Designing a minibinder against a Sphingobium subterraneum nitroreductase

A protein surface that mixes greasy and charged side chains poses a double problem: a binder must cover the nonpolar atoms without stripping water from charges it cannot then satisfy. The site considered here, on a nitroreductase from Sphingobium subterraneum, was such a surface, with leucine, methionine and phenylalanine lying among acidic and basic residues.

The target sequence, possibly a single domain of the enzyme, was: MDIILKAAVRAPDHGRLAPWRLTVIEGAAREKLGQAYVNLKRRLSPDQPSFDQGKELMKAFRAPTIIAVGVSIQEDHKVPAVEQIVAAGAAVQNMFLAAHALGLGAMWKTGDLAYDDNMKSLLGLKASDAIVALLFVGTPPKLPPAPVAELKGCVSWL

The starting 86-residue minibinder was: SAAQAFQTSRGLLEELIKDIRDFIENTDLSEEDRSDLRRVASRAKRVLRILMRDGSLTKAEKEEMYSLPDQYYATAARNGAQDDDN

All structures and binding effects described here were model predictions, and experiments might show otherwise. Each variant was made from, and compared with, the best design so far, called the reference. At the start, the binder's first and third helices lay against target Leu57, Met58 and Phe61, and its tail ran past target Arg62.

Asn86Asp, at the binder's C-terminus, was predicted to be neutral. The asparagine had hydrogen-bonded to target Thr110, whereas the aspartate only grazed target Lys59, Arg62 and Lys109. An acid might suit those basic neighbors, but it formed no steady salt bridge, and the reference was unchanged.

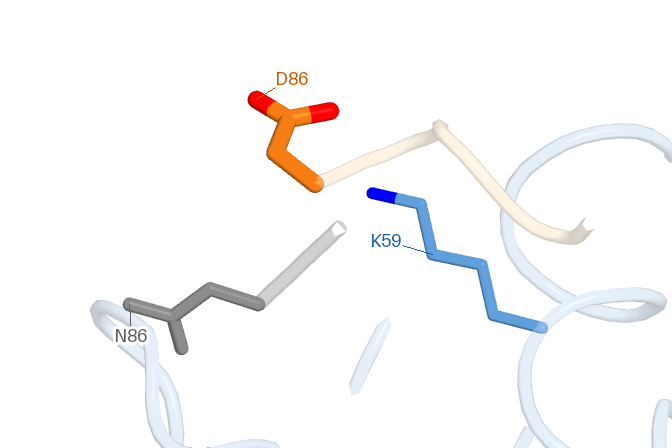
Asn86Asp near target Lys59, with the old binder overlaid on the new pose and, as in all close-ups, the old side chain gray, the new one orange and target residues blue. These views use one predicted model apiece and draw its polar contacts as dashes; the description keeps to bonds found in a majority of the models.

Leu16Lys in the first helix, with Tyr73His and Ala74Tyr in the third, produced a large predicted loss. In the reference, Leu16 touched target Met58, Tyr73 lay across Met58, Phe61 and Arg62, and Ala74 met Thr139. The variant could not be placed reliably on the target. A charge beside methionine, a smaller ring or crowding near Thr139 could each have contributed.

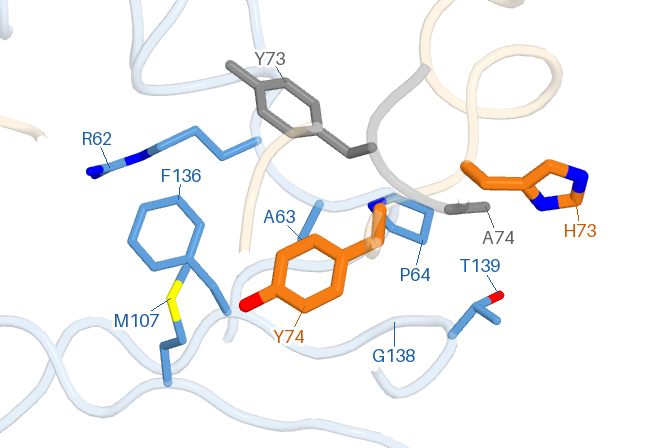
Ala74Tyr and Tyr73His, with target residues including Arg62, Pro64, Met107 and Thr139.

Gln7Arg, in the first helix, made no appreciable difference in silico and was not kept. Neither side chain held a lasting contact with the target, so the added charge presumably had nothing to act on.

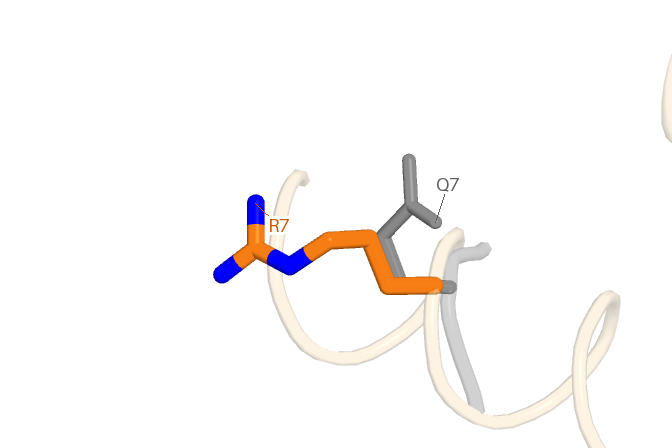
Gln7Arg, with no target residue close enough to be drawn.

For Glu15Gln, also in the first helix, the prediction was essentially no change. Glu15 rested against target Gly54, Lys55 and Met58, close to the like charge of Asp52. Glutamine kept the packing, removed that charge and hydrogen-bonded to the Lys55 backbone, while binder Asp85 gained salt bridges to target Arg62 and Lys109. These apparent improvements brought no net benefit, and the glutamate stayed.

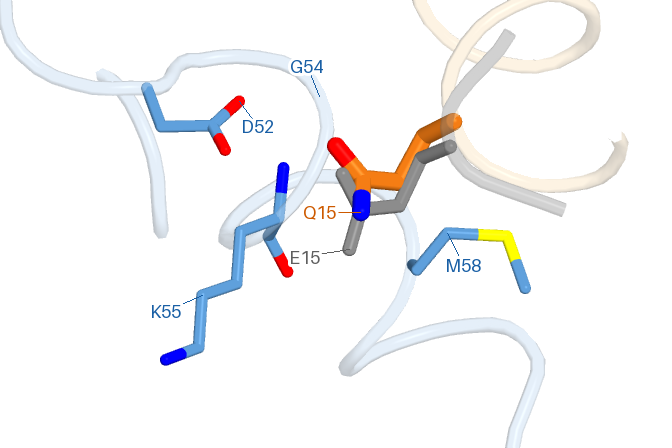
Glu15Gln beside target Asp52, Gly54, Lys55 and Met58.

Asp70Lys, in the third helix, was predicted to be strongly deleterious. Asp70 had formed a salt bridge with target Arg30 and touched Pro64; lysine merely brushed Phe61, Arg62 and Pro64. Binder Tyr66, Tyr73 and Ala77 also lost interactions, and new salt bridges from the tail did not compensate. Losing the pairing with Arg30 probably unsettled the whole helix.

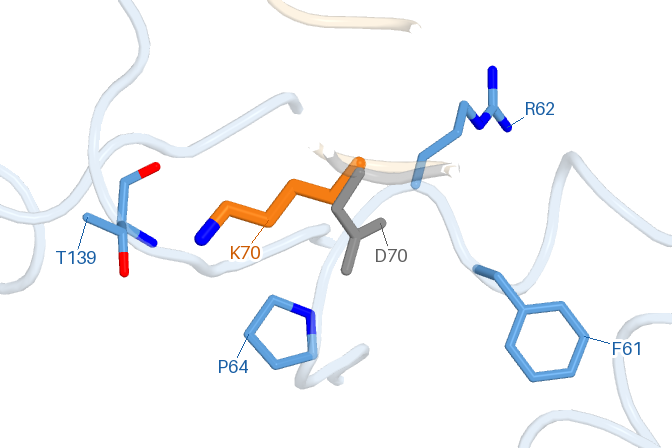
Asp70Lys, with the old binder overlaid on the new pose, near target Phe61, Arg62, Pro64 and Thr139.

Gln82Leu, Asp83Pro and Asn86Asp, all in the tail, together outperformed the reference in silico. Gln82 had hardly reached target Leu143, but leucine nestled against both it and Pro141. Pro83 retained the aspartate's contact with target Arg62 and added Met107. Asp86 traded the Thr110 hydrogen bond for one to target Tyr37 and a salt bridge with Arg62. Added nonpolar contact and a tail stiffened by proline were plausible causes. No mutation could be credited individually, although Asn86Asp alone had been neutral. This variant became the reference.

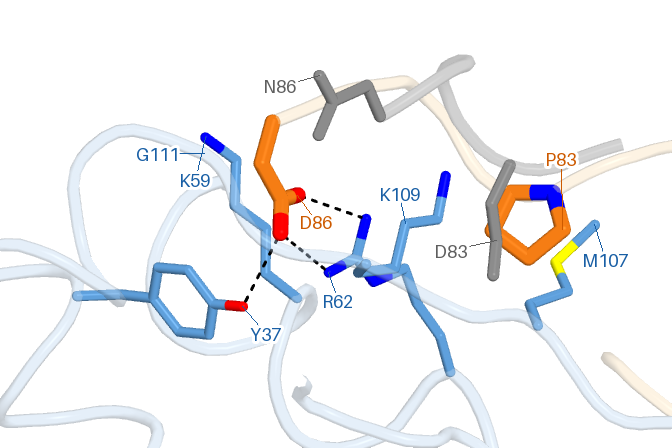
Asn86Asp and Asp83Pro, with the old binder overlaid on the new pose, among target residues including Tyr37, Arg62, Met107 and Lys109.

Tyr73Asp brought a large predicted loss. Of the tyrosine's partners, target Met58, Phe61 and Arg62, aspartate kept only Arg62, and without a salt bridge; binder Pro83 also slipped off that arginine. A short, charged side chain was probably a poor cover for this nonpolar patch, since a carboxylate is costly to take out of water.

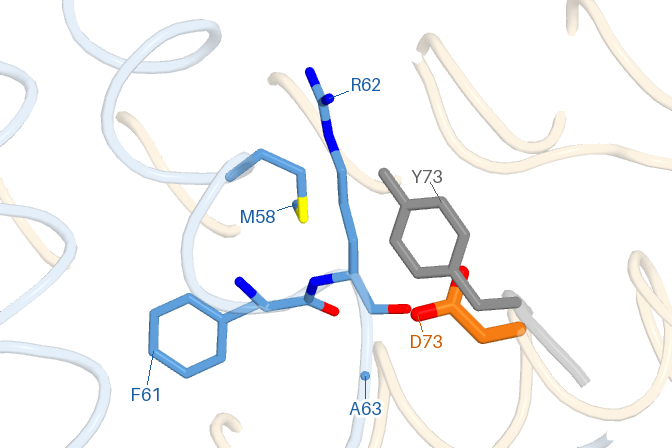
Tyr73Asp with target Met58, Phe61, Arg62 and Ala63.

A third-helix variant combining Met65Val, Tyr73Ile and Arg78Ile underperformed in silico. Val65 lost the methionine's faint contact with target Glu31, and Ile78, like the arginine, only skimmed the loop around target Thr139 and Lys142. Ile73 still met Arg62 but no longer Met58 or Phe61. Its shorter reach may have mattered, as may the poorer helix formation of beta-branched residues, but the causes could not be separated.

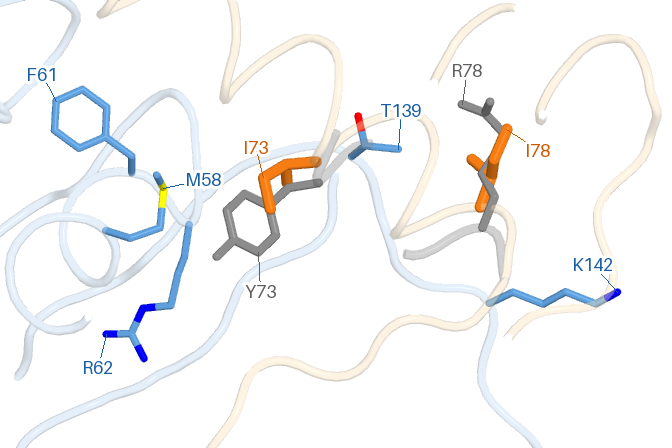
Tyr73Ile and Arg78Ile with target Met58, Phe61, Arg62, Thr139 and Lys142.

Leu12Glu, Leu16Trp and Pro69Phe were jointly predicted to be highly deleterious. All the original residues had contacted target Met58, and Leu12 and Pro69 also Phe61. No dependable arrangement of the complex emerged, leaving no new contacts to examine. The acid may have been unwelcome on this hydrophobic surface, or the aromatic rings too bulky.

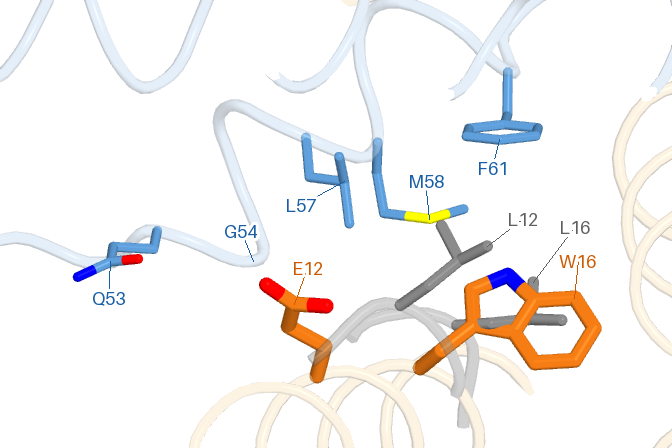
Leu12Glu and Leu16Trp with target Gln53, Gly54, Leu57, Met58 and Phe61.

With Asp70Ala, the outcome was a large predicted loss. The salt bridge to target Arg30 disappeared, and the alanine instead touched Ala63 and made a backbone hydrogen bond with Phe61. Contacts from binder Thr8, Tyr73 and Ala77 were lost too. Because alanine introduced neither bulk nor positive charge, the missing carboxylate was the likeliest explanation for both this result and that of Asp70Lys.

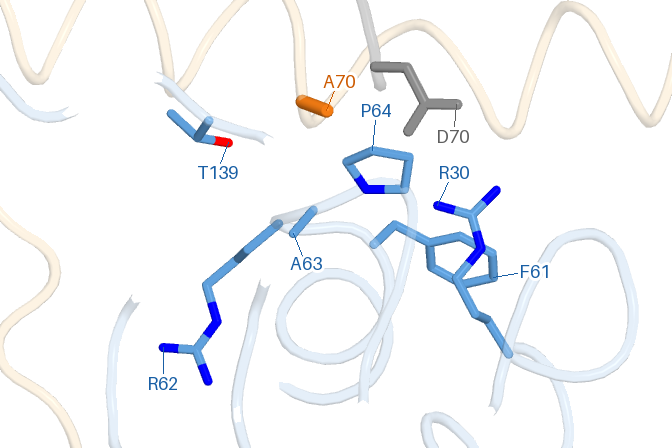
Asp70Ala with target residues including Arg30, Phe61, Ala63 and Pro64.

Arg78Ile on its own was predicted to be deleterious. Both side chains were marginal to the target loop around Lys142, so direct contacts explained little. However, binder Leu82 left target Pro141, and Asp86 lost its salt bridge to Arg62. The end of the third helix may have helped position the tail, and this mutation could have accounted for some of the earlier loss alongside Met65Val and Tyr73Ile.

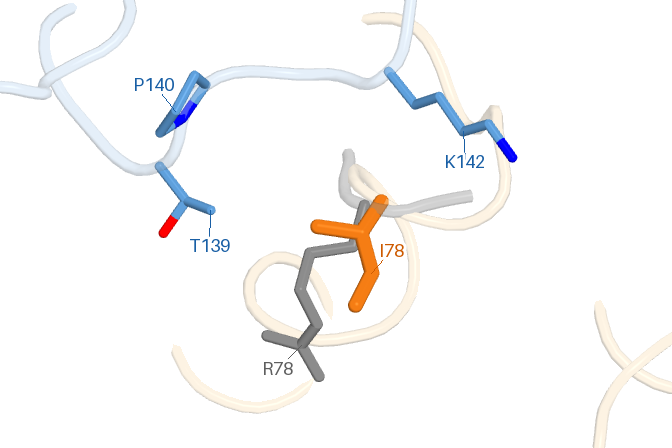
Arg78Ile near target Thr139, Pro140 and Lys142.

Gly11Leu, in the first helix, gave a predicted gain and was carried forward. Glycine had just approached target Gly54, and leucine made only light contact with Gln53, Gly54 and Leu57. Such slight contacts hardly explained the result. Leucine favors helices much more than glycine does, so it may have steadied the binder while adding some nonpolar surface near Leu57.

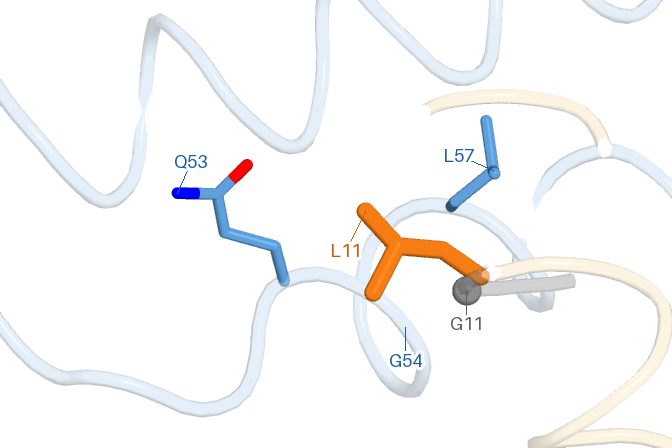
Gly11Leu facing target Gln53, Gly54 and Leu57.

Pro69Ile, in the third helix, was predicted to be beneficial. In the reference, proline now touched only target Phe61; isoleucine reached Met58 as well, and binder Leu11 and Leu12 settled against target Leu57. Some interactions of binder Leu16, Tyr66 and Leu82 were given up. Isoleucine probably filled the hydrophobic space better and restored a backbone NH to the helix. The mutation joined the reference.

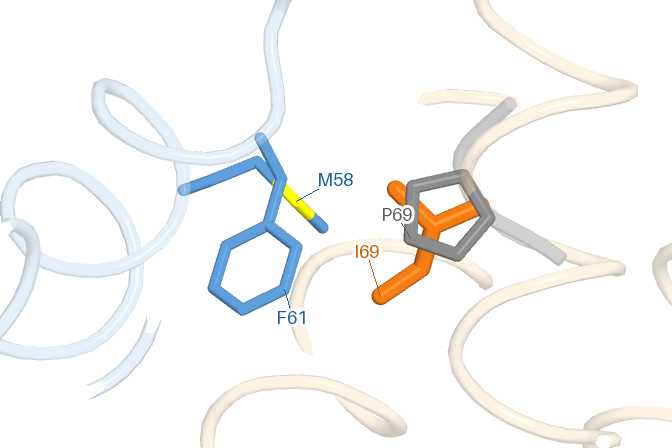
Pro69Ile against target Met58 and Phe61.

Glu15Arg performed about as well as the reference in silico and was not adopted. Arginine turned the like-charge encounter with target Asp52 into a salt bridge while still lying along Gly54, Lys55 and Met58. Acid, amide and base had thus proved interchangeable, suggesting that packing by the side-chain stem counted for more than the charge at its tip.

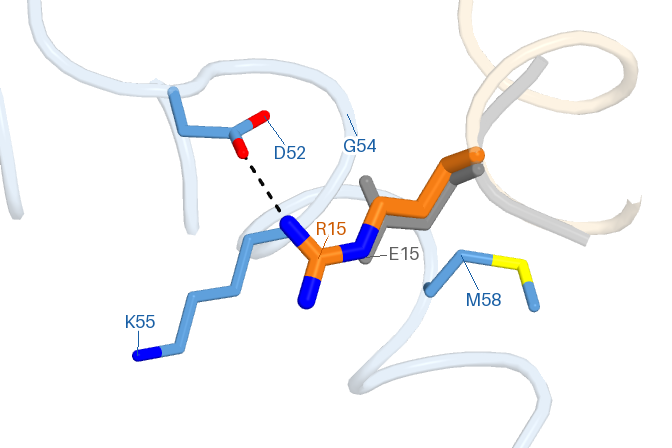
Glu15Arg with target Asp52, Gly54, Lys55 and Met58.

Tyr73Gln was predicted to be neutral, so the tyrosine remained. Glutamine let go of target Met58 but held Phe61 and Arg62, showing that a ring was dispensable in this model. Aspartate and isoleucine had both lost Phe61, so reaching it may have been what mattered. They had been tried before Ile69 was present, however, and its contact with Met58 may have made this position more forgiving.

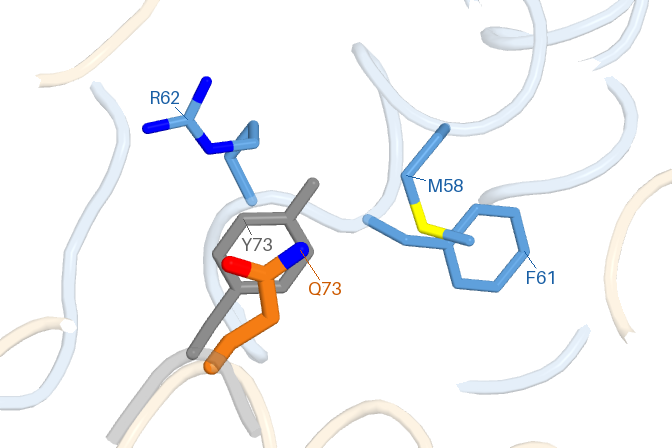
Tyr73Gln with target Met58, Phe61 and Arg62.

Lys18Asp, in the first helix, yielded neither a predicted gain nor a loss and was not retained. Lysine had formed a salt bridge with target Asp52, while aspartate made no persistent contact. As at binder position 15, pairing with Asp52 seemed worth little, perhaps because water screened charges at this edge.

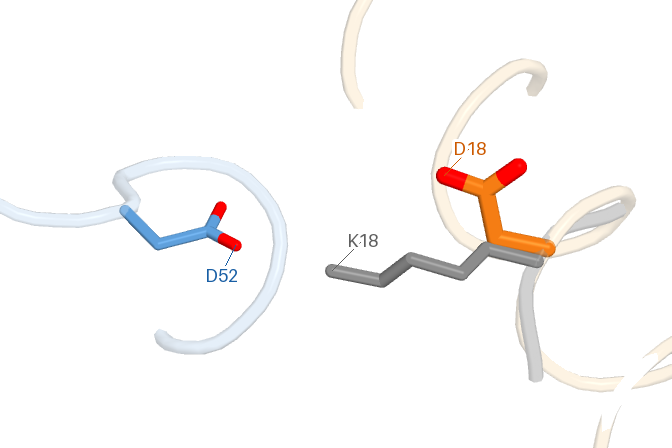
Lys18Asp near target Asp52.

The best design overall carried Gly11Leu, Pro69Ile, Gln82Leu, Asp83Pro and Asn86Asp. It far outperformed the starting design in silico, with a confidently modelled interface.

Its sequence was: SAAQAFQTSRLLLEELIKDIRDFIENTDLSEEDRSDLRRVASRAKRVLRILMRDGSLTKAEKEEMYSLIDQYYATAARNGALPDDD

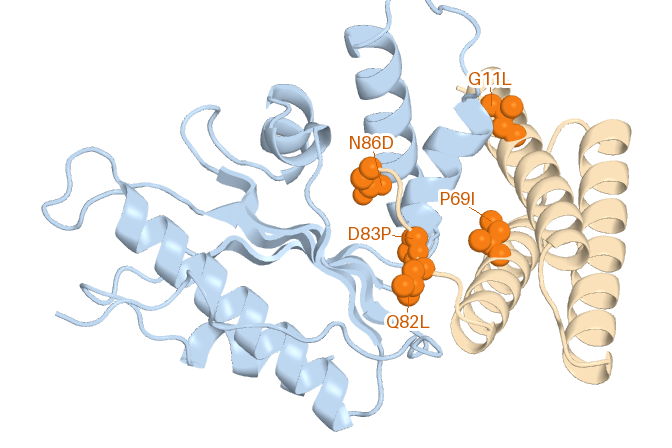
The final complex, with the target pale blue, the binder pale orange and side chains that differ from the start shown as orange spheres.

Taken together, the predictions favored covering target Leu57, Met58 and Phe61 with aliphatic side chains at binder positions 11, 12 and 69, and keeping binder Asp70 paired with target Arg30. Position 73 suited an uncharged side chain able to reach target Phe61, whether tyrosine or glutamine. In the tail, Leu82, Pro83 and Asp86 were favored as a set, meeting target Pro141, Met107 and Arg62. Binder Thr8 and Tyr66 near target Glu31, and Ala77 by Thr139 and Lys142, also contributed contacts but were never varied.

The predictions argued against removing the acid at binder position 70, placing aspartate at 73 or isoleucine at 78, and combining new charges with bulky rings in the hydrophobic center. Changing charges at binder positions 7, 15 and 18 offered no predicted advantage.